# Shaping an antibody Fv against the SPP1 gp16-like head completion protein

Target, the SPP1 gp16-like head completion protein: MSRRSVHSAIDRLGKEIDVLIEAKVGSDEFNNPEYQWIQSHTTRCVRTYPNRNTELNNRGGPRKQDHPVFLFGRDDAPDSNARIRYDGTLYELESPTVYDTHVAIFGKLVTETE

Starting Fv: VH: QVQLQESGPGLVKPSETLSLTCTVSGFSLSGVTVHWVRQAPGKGLEWLGVISTSGAAAYNTPFTSRLTISVDTSKNQFSLKLSSVTAADTAVYYCARLGFLFDLHWGQGTLVTVSS VL: EIVLTQSPDFQSVTPKEKVTITCRASQSVGRHLHWYQQKPDQSPKLLIKHTSQLESGIPSRFSGSGSGTDFTLTINSLEAEDAATYYCQQVKNGQWTFGQGTKLEIK

The site lies mostly on target strands, within Glu16 to Val25, Gln36 to Arg44 and at Arg85. It also takes in an acidic loop, Asp75 to Asp79, and helical Ile10 and Asp11.

Binder residues are marked HC (heavy chain) or LC (light chain) and numbered sequentially along each chain; unmarked residues are the target's. All structures and outcomes here come from computer models, not measurements. Each step modifies the incumbent, the best design so far.

## 1. HC A57T and LC H32N

HC Ala57 shares a backbone hydrogen bond with Lys24. LC His32 rests against His41 and Thr43 and hydrogen-bonds to the Thr42 backbone. How do threonine and asparagine compare?

Result: The design ranks higher and becomes the incumbent. HC Thr57 has no consistent contact and LC Asn32 keeps only His41, so the contacts do not explain the gain.

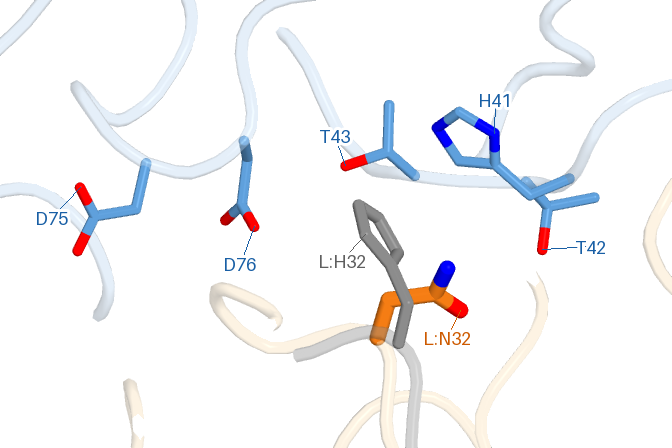
LC H32N near His41, Thr42 and Thr43, with the old side chain gray, the new one orange and target residues blue. In every panel, a dashed line is a polar contact in that particular model; the text goes by what most predictions agree on, which may be fewer bonds.

## 2. HC S52Y and LC K49T

HC Ser52 touches Ile38, and LC Lys49, in the framework, forms a salt bridge with Glu16. What follows from replacing both?

Result: A predicted loss leaves the incumbent in place. HC Tyr52 still meets Ile38, but LC Thr49 loses Glu16, and hydrogen bonds to Asp75 and Ser40 disappear elsewhere. The missing charge pair probably contributes.

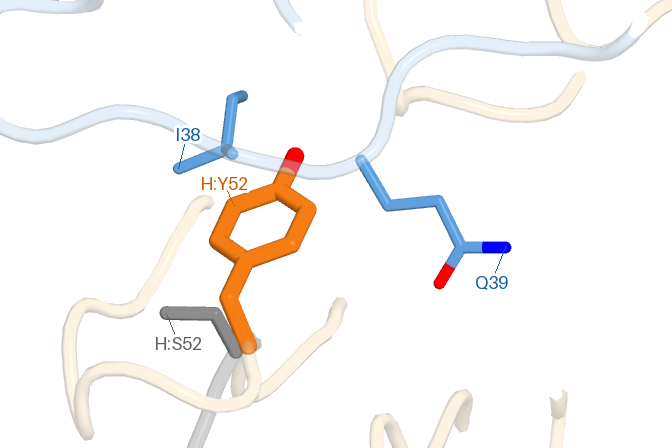
HC S52Y beside Ile38 and Gln39.

## 3. LC V29L and LC V91E

LC Val29 grazes Asp76, while LC Val91 leans on His41. Do longer side chains suit these positions?

Result: The pair ranks lower and is dropped. Both new residues keep the old contacts, leaving no evident cause.

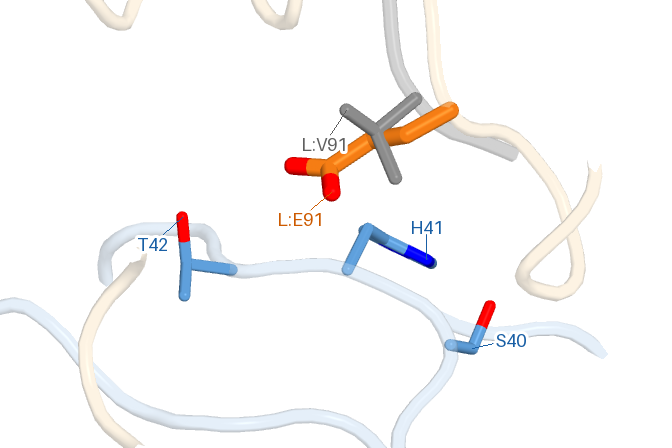
LC V91E with Ser40, His41 and Thr42.

## 4. HC A58M and LC Q53E

HC Ala58, in CDR-H2, has no lasting contact, and LC Gln53 only brushes Glu16 and Arg44. What do a long nonpolar chain and an acid bring?

Result: They bring a predicted gain, and both carry forward. HC Met58 reaches Ile21, plausibly burying hydrophobic surface. LC Glu53 forms a salt bridge with Arg44 but sits near the like charge of Glu16, so its net effect is uncertain.

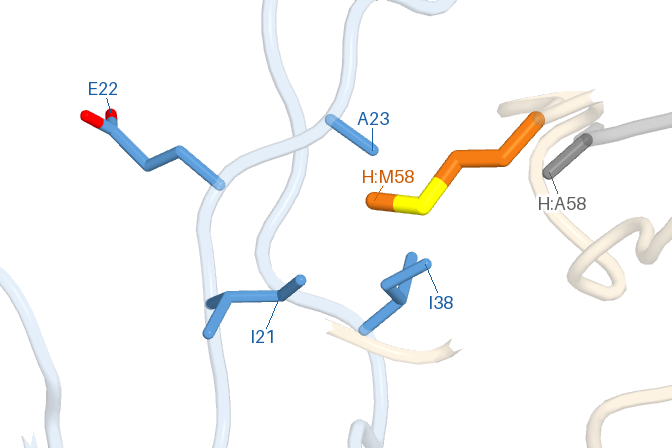
HC A58M near Ile21, Ala23 and Ile38.

## 5. HC M58P and LC N32H

HC Met58 lies against Ile21, and LC Asn32 now just skims His41 and Asp76. How does a proline fare alongside the original histidine?

Result: This step ranks lower, and the incumbent stays. HC Pro58 trades Ile21 for Ala23 and Ile38. LC His32 recovers its starting contacts and adds Asp76, while LC Ser28 loses its bond to Asp75. Giving up Ile21 may matter, but either change could be responsible.

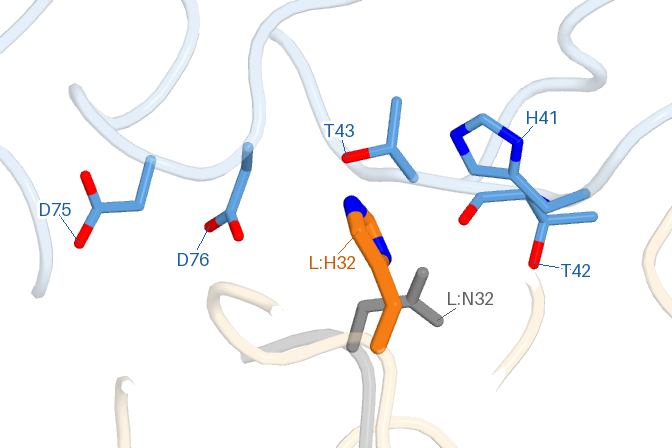
LC N32H with His41, Thr42, Thr43 and Asp76.

## 6. HC L101G and LC G30S

HC Leu101, in CDR-H3, lies across Glu16 and Ile17, with a backbone hydrogen bond to Asp18. LC Gly30 grazes Asp75 and Asp76. What if one loses a side chain and the other gains one?

Result: The changes are expected to hurt and are not kept. HC Gly101 retains only the backbone bond. LC Ser30 hydrogen-bonds to Asp76, but LC Ser28 and LC Arg31 lose their bonds to that loop. These losses seem to outweigh added packing at Ile38 and His41.

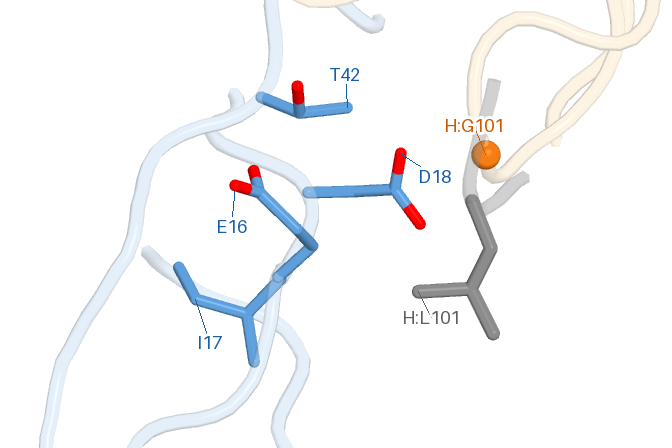
HC L101G beside Glu16, Ile17 and Asp18.

## 7. HC F100P and HC L101A

HC Phe100 rests on Asp18 and Arg85, next to HC Leu101 on Glu16 and Ile17. How does CDR-H3 do with two smaller residues?

Result: It ranks far lower, and neither change survives. HC Pro100 scarcely reaches Asp18, and HC Ala101 keeps just the backbone bond to it. Stripping packing from adjacent positions is the likely cost.

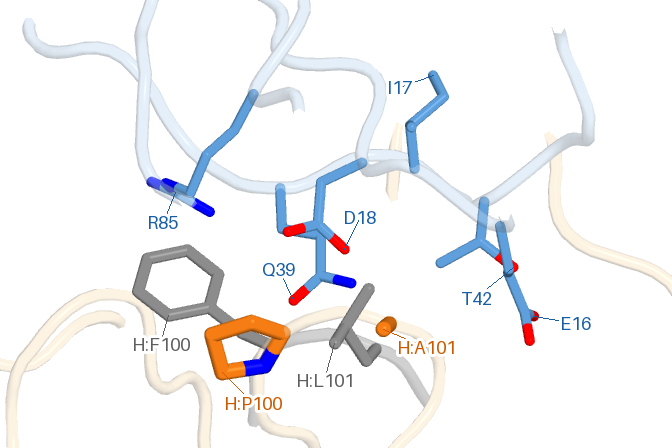
HC F100P and HC L101A with Glu16, Ile17, Asp18 and Arg85.

## 8. LC N93E and LC G94H

In CDR-L3, LC Asn93 lightly contacts Ile21, Ser40 and Asp79, and the LC Gly94 backbone hydrogen-bonds to Ser40. What happens with added charge and bulk?

Result: The incumbent holds, as this is a predicted loss. Both new residues reach Ile21, and the Ser40 bond passes to LC Glu93, whose acid lies close to Asp79. Repulsion or the loss of glycine's flexibility could explain it.

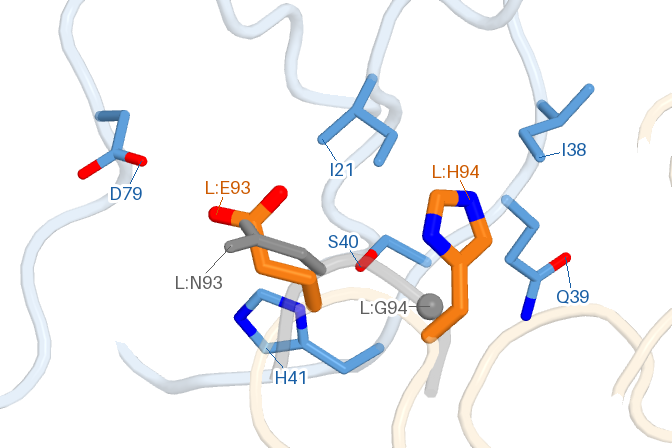
LC N93E and LC G94H near Ile21, Ser40 and Asp79.

## 9. HC A56L and LC G94Y

HC Ala56 sits against Ala23, and LC Gly94 bonds to Ser40. What comes of enlarging both?

Result: A large predicted loss rules the pair out. HC Leu56 meets Ile38 instead of Ala23. LC Tyr94 exchanges the Ser40 bond for Ile21 and Ile38, and HC Met58 loses Ile21. The bulky residues appear to compete for one patch.

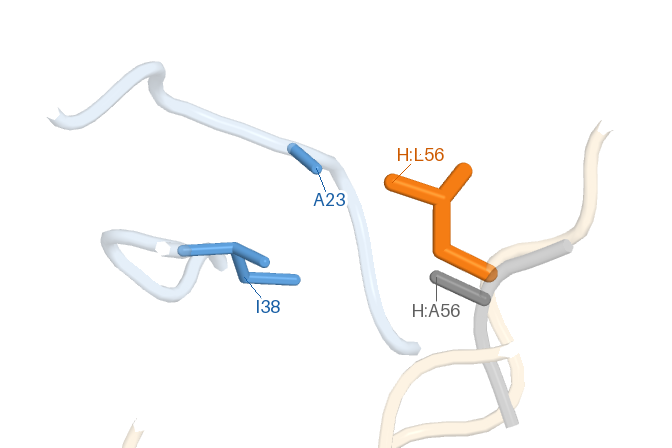
HC A56L near Ala23 and Ile38, with the old binder superimposed on the new pose.

## 10. HC F100P and LC G94A

HC Phe100 contacts Asp18 and Arg85, and LC Gly94 holds Ser40 through its backbone. Where does proline rank with this alanine as partner?

Result: It comes out about level, and the incumbent remains. HC Pro100 makes only glancing contacts, while LC Ala94 keeps the Ser40 bond and adds packing there. LC Arg31 pairs with Glu16, though it nears Arg44, and LC Asn32 bonds to the Thr42 backbone. These additions may offset the missing ring.

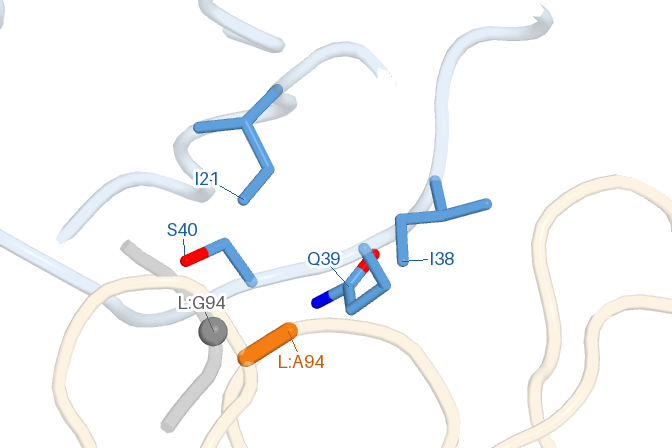
LC G94A beside Ile21, Ile38 and Ser40.

## 11. HC L101F and LC N93F

HC Leu101 covers Glu16 and Ile17, and LC Asn93 brushes Ile21, Ser40 and Asp79. Do aromatic rings fit here?

Result: The design ranks lower and is set aside. HC Phe101 keeps Glu16 and the Asp18 bond but loses Ile17, suggesting a poorer fit. LC Phe93 lies against Asp79, probably an unfavorable partner for a nonpolar ring.

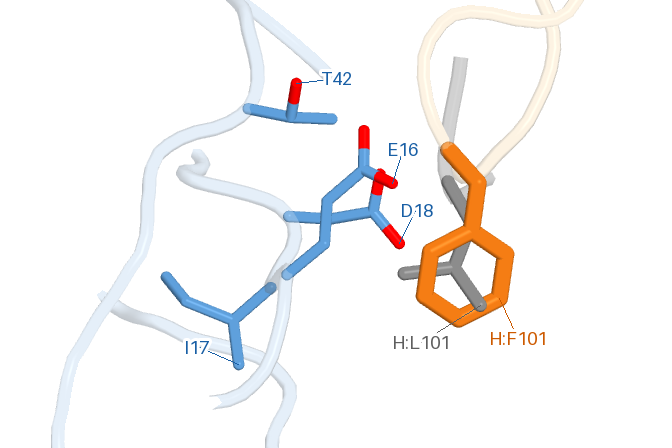
HC L101F with Glu16, Ile17 and Asp18.

## 12. HC L98V and LC E53Q

HC Leu98 touches Gln39, and LC Glu53 bridges to Arg44 close to Glu16. What does shortening one and neutralizing the other do?

Result: The ranking hardly moves, so the incumbent continues. HC Val98 loses contact, LC Gln53 hydrogen-bonds to Glu16, and Ile38 gains packing elsewhere. Attraction and repulsion may roughly cancel at LC Glu53, which hints, without proof, that methionine matters more in step 4.

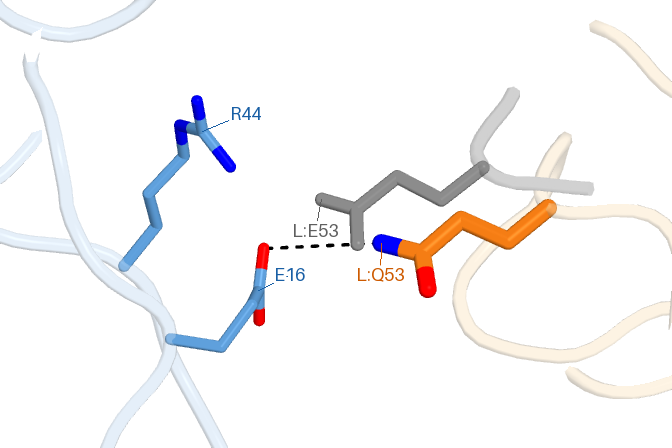
LC E53Q with Glu16 and Arg44.

## 13. HC S52V and HC F100P

HC Ser52 meets Ile38, and HC Phe100 lies on Asp18 and Arg85. How do valine and proline perform together?

Result: They are expected to hurt badly and are discarded. HC Val52 keeps Ile38, HC Pro100 merely grazes Asp18 and Gln39, and HC Ala56 shifts from Ala23 to Gln36. Losing the ring may cost more when CDR-H2 is also disturbed and the additions of step 10 are absent.

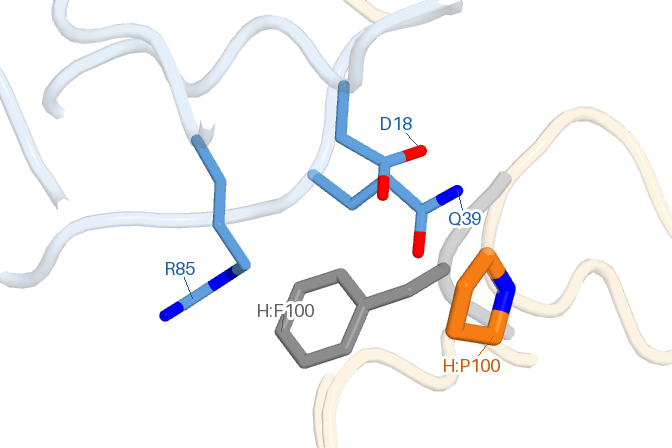
HC F100P near Asp18, Gln39 and Arg85.

## 14. HC A56W and LC K49N

HC Ala56 touches Ala23, and LC Lys49 both packs and pairs with Glu16. What is the effect of a large ring and a neutral amide?

Result: The design ranks far below the incumbent and is dropped. HC Trp56 spans Ile21, Ala23 and Ile38, while HC Met58 again loses Ile21. LC Asn49 offers Glu16 only a hydrogen bond. Crowding and the lost salt bridge may both contribute.

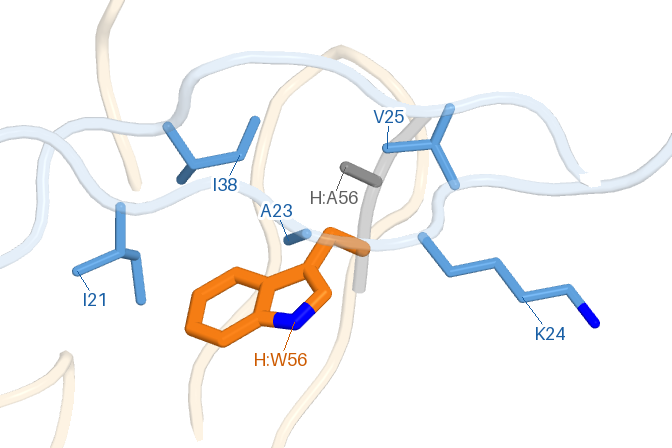
HC A56W with Ile21, Ala23 and Ile38.

## 15. LC V91D and LC K92R

LC Val91 rests on His41, and LC Lys92 has no stable contact. How do aspartate and arginine fare side by side?

Result: They are expected to help, giving a new incumbent. LC Asp91 only skims Ser40 and His41, but LC Arg92 takes over the His41 packing and hydrogen-bonds to the Asp75 and Ala77 backbones. Elsewhere, packing grows at Ile38 and Asp18 while hydrogen bonds to Gln39 and Thr42 lapse. Arginine's guanidinium group suits backbone carbonyls, a plausible reason, though neither change is tested alone.

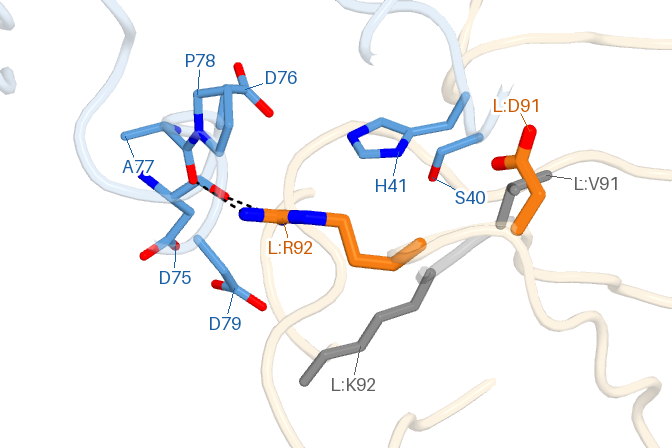
LC V91D and LC K92R near His41, Asp75 and Ala77.

## The resulting design

The step 15 design is the best overall, ranking far higher than the start with a confidently predicted interface. It carries HC A57T, HC A58M, LC H32N, LC Q53E, LC V91D and LC K92R.

Final Fv: VH: QVQLQESGPGLVKPSETLSLTCTVSGFSLSGVTVHWVRQAPGKGLEWLGVISTSGATMYNTPFTSRLTISVDTSKNQFSLKLSSVTAADTAVYYCARLGFLFDLHWGQGTLVTVSS VL: EIVLTQSPDFQSVTPKEKVTITCRASQSVGRNLHWYQQKPDQSPKLLIKHTSELESGIPSRFSGSGSGTDFTLTINSLEAEDAATYYCQQDRNGQWTFGQGTKLEIK

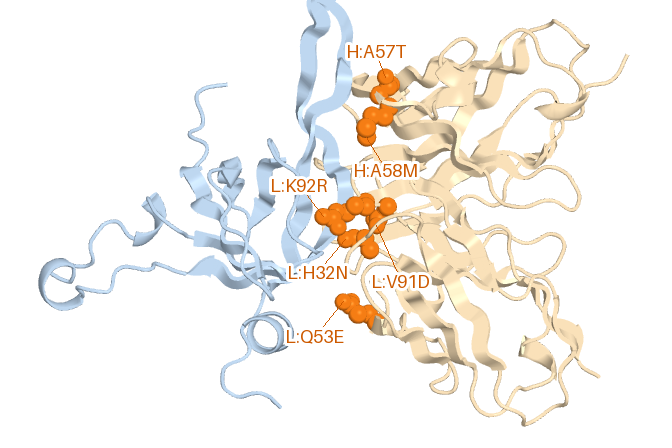
The final complex, with the target pale blue, the binder pale orange and changed side chains as orange spheres.

## What this target wants

Because changes come in pairs, preferences at single positions are inferences. On the hydrophobic patch of Ile21, Ala23, Val25 and Ile38, the predictions favor small HC Ser52 and HC Ala56 beside a long, flexible HC Met58. In CDR-H3 they favor aliphatic HC Leu101 across Glu16 to Asp18 and, less strictly, aromatic HC Phe100 against Arg85.

On the polar side, they favor positive LC Lys49 for Glu16, and LC Arg31 (never varied) and LC Arg92 for the acidic loop. They also favor compact amides at LC Asn32 and LC Asn93, and glycine or perhaps alanine at LC position 94, preserving the backbone bond to Ser40.

The predictions disfavor bulk at HC position 56 or LC position 94, shrinking or enlarging HC Leu101, neutralizing LC Lys49, and placing an acid or a nonpolar ring against Asp79. Extra contacts alone are no assurance of a predicted gain.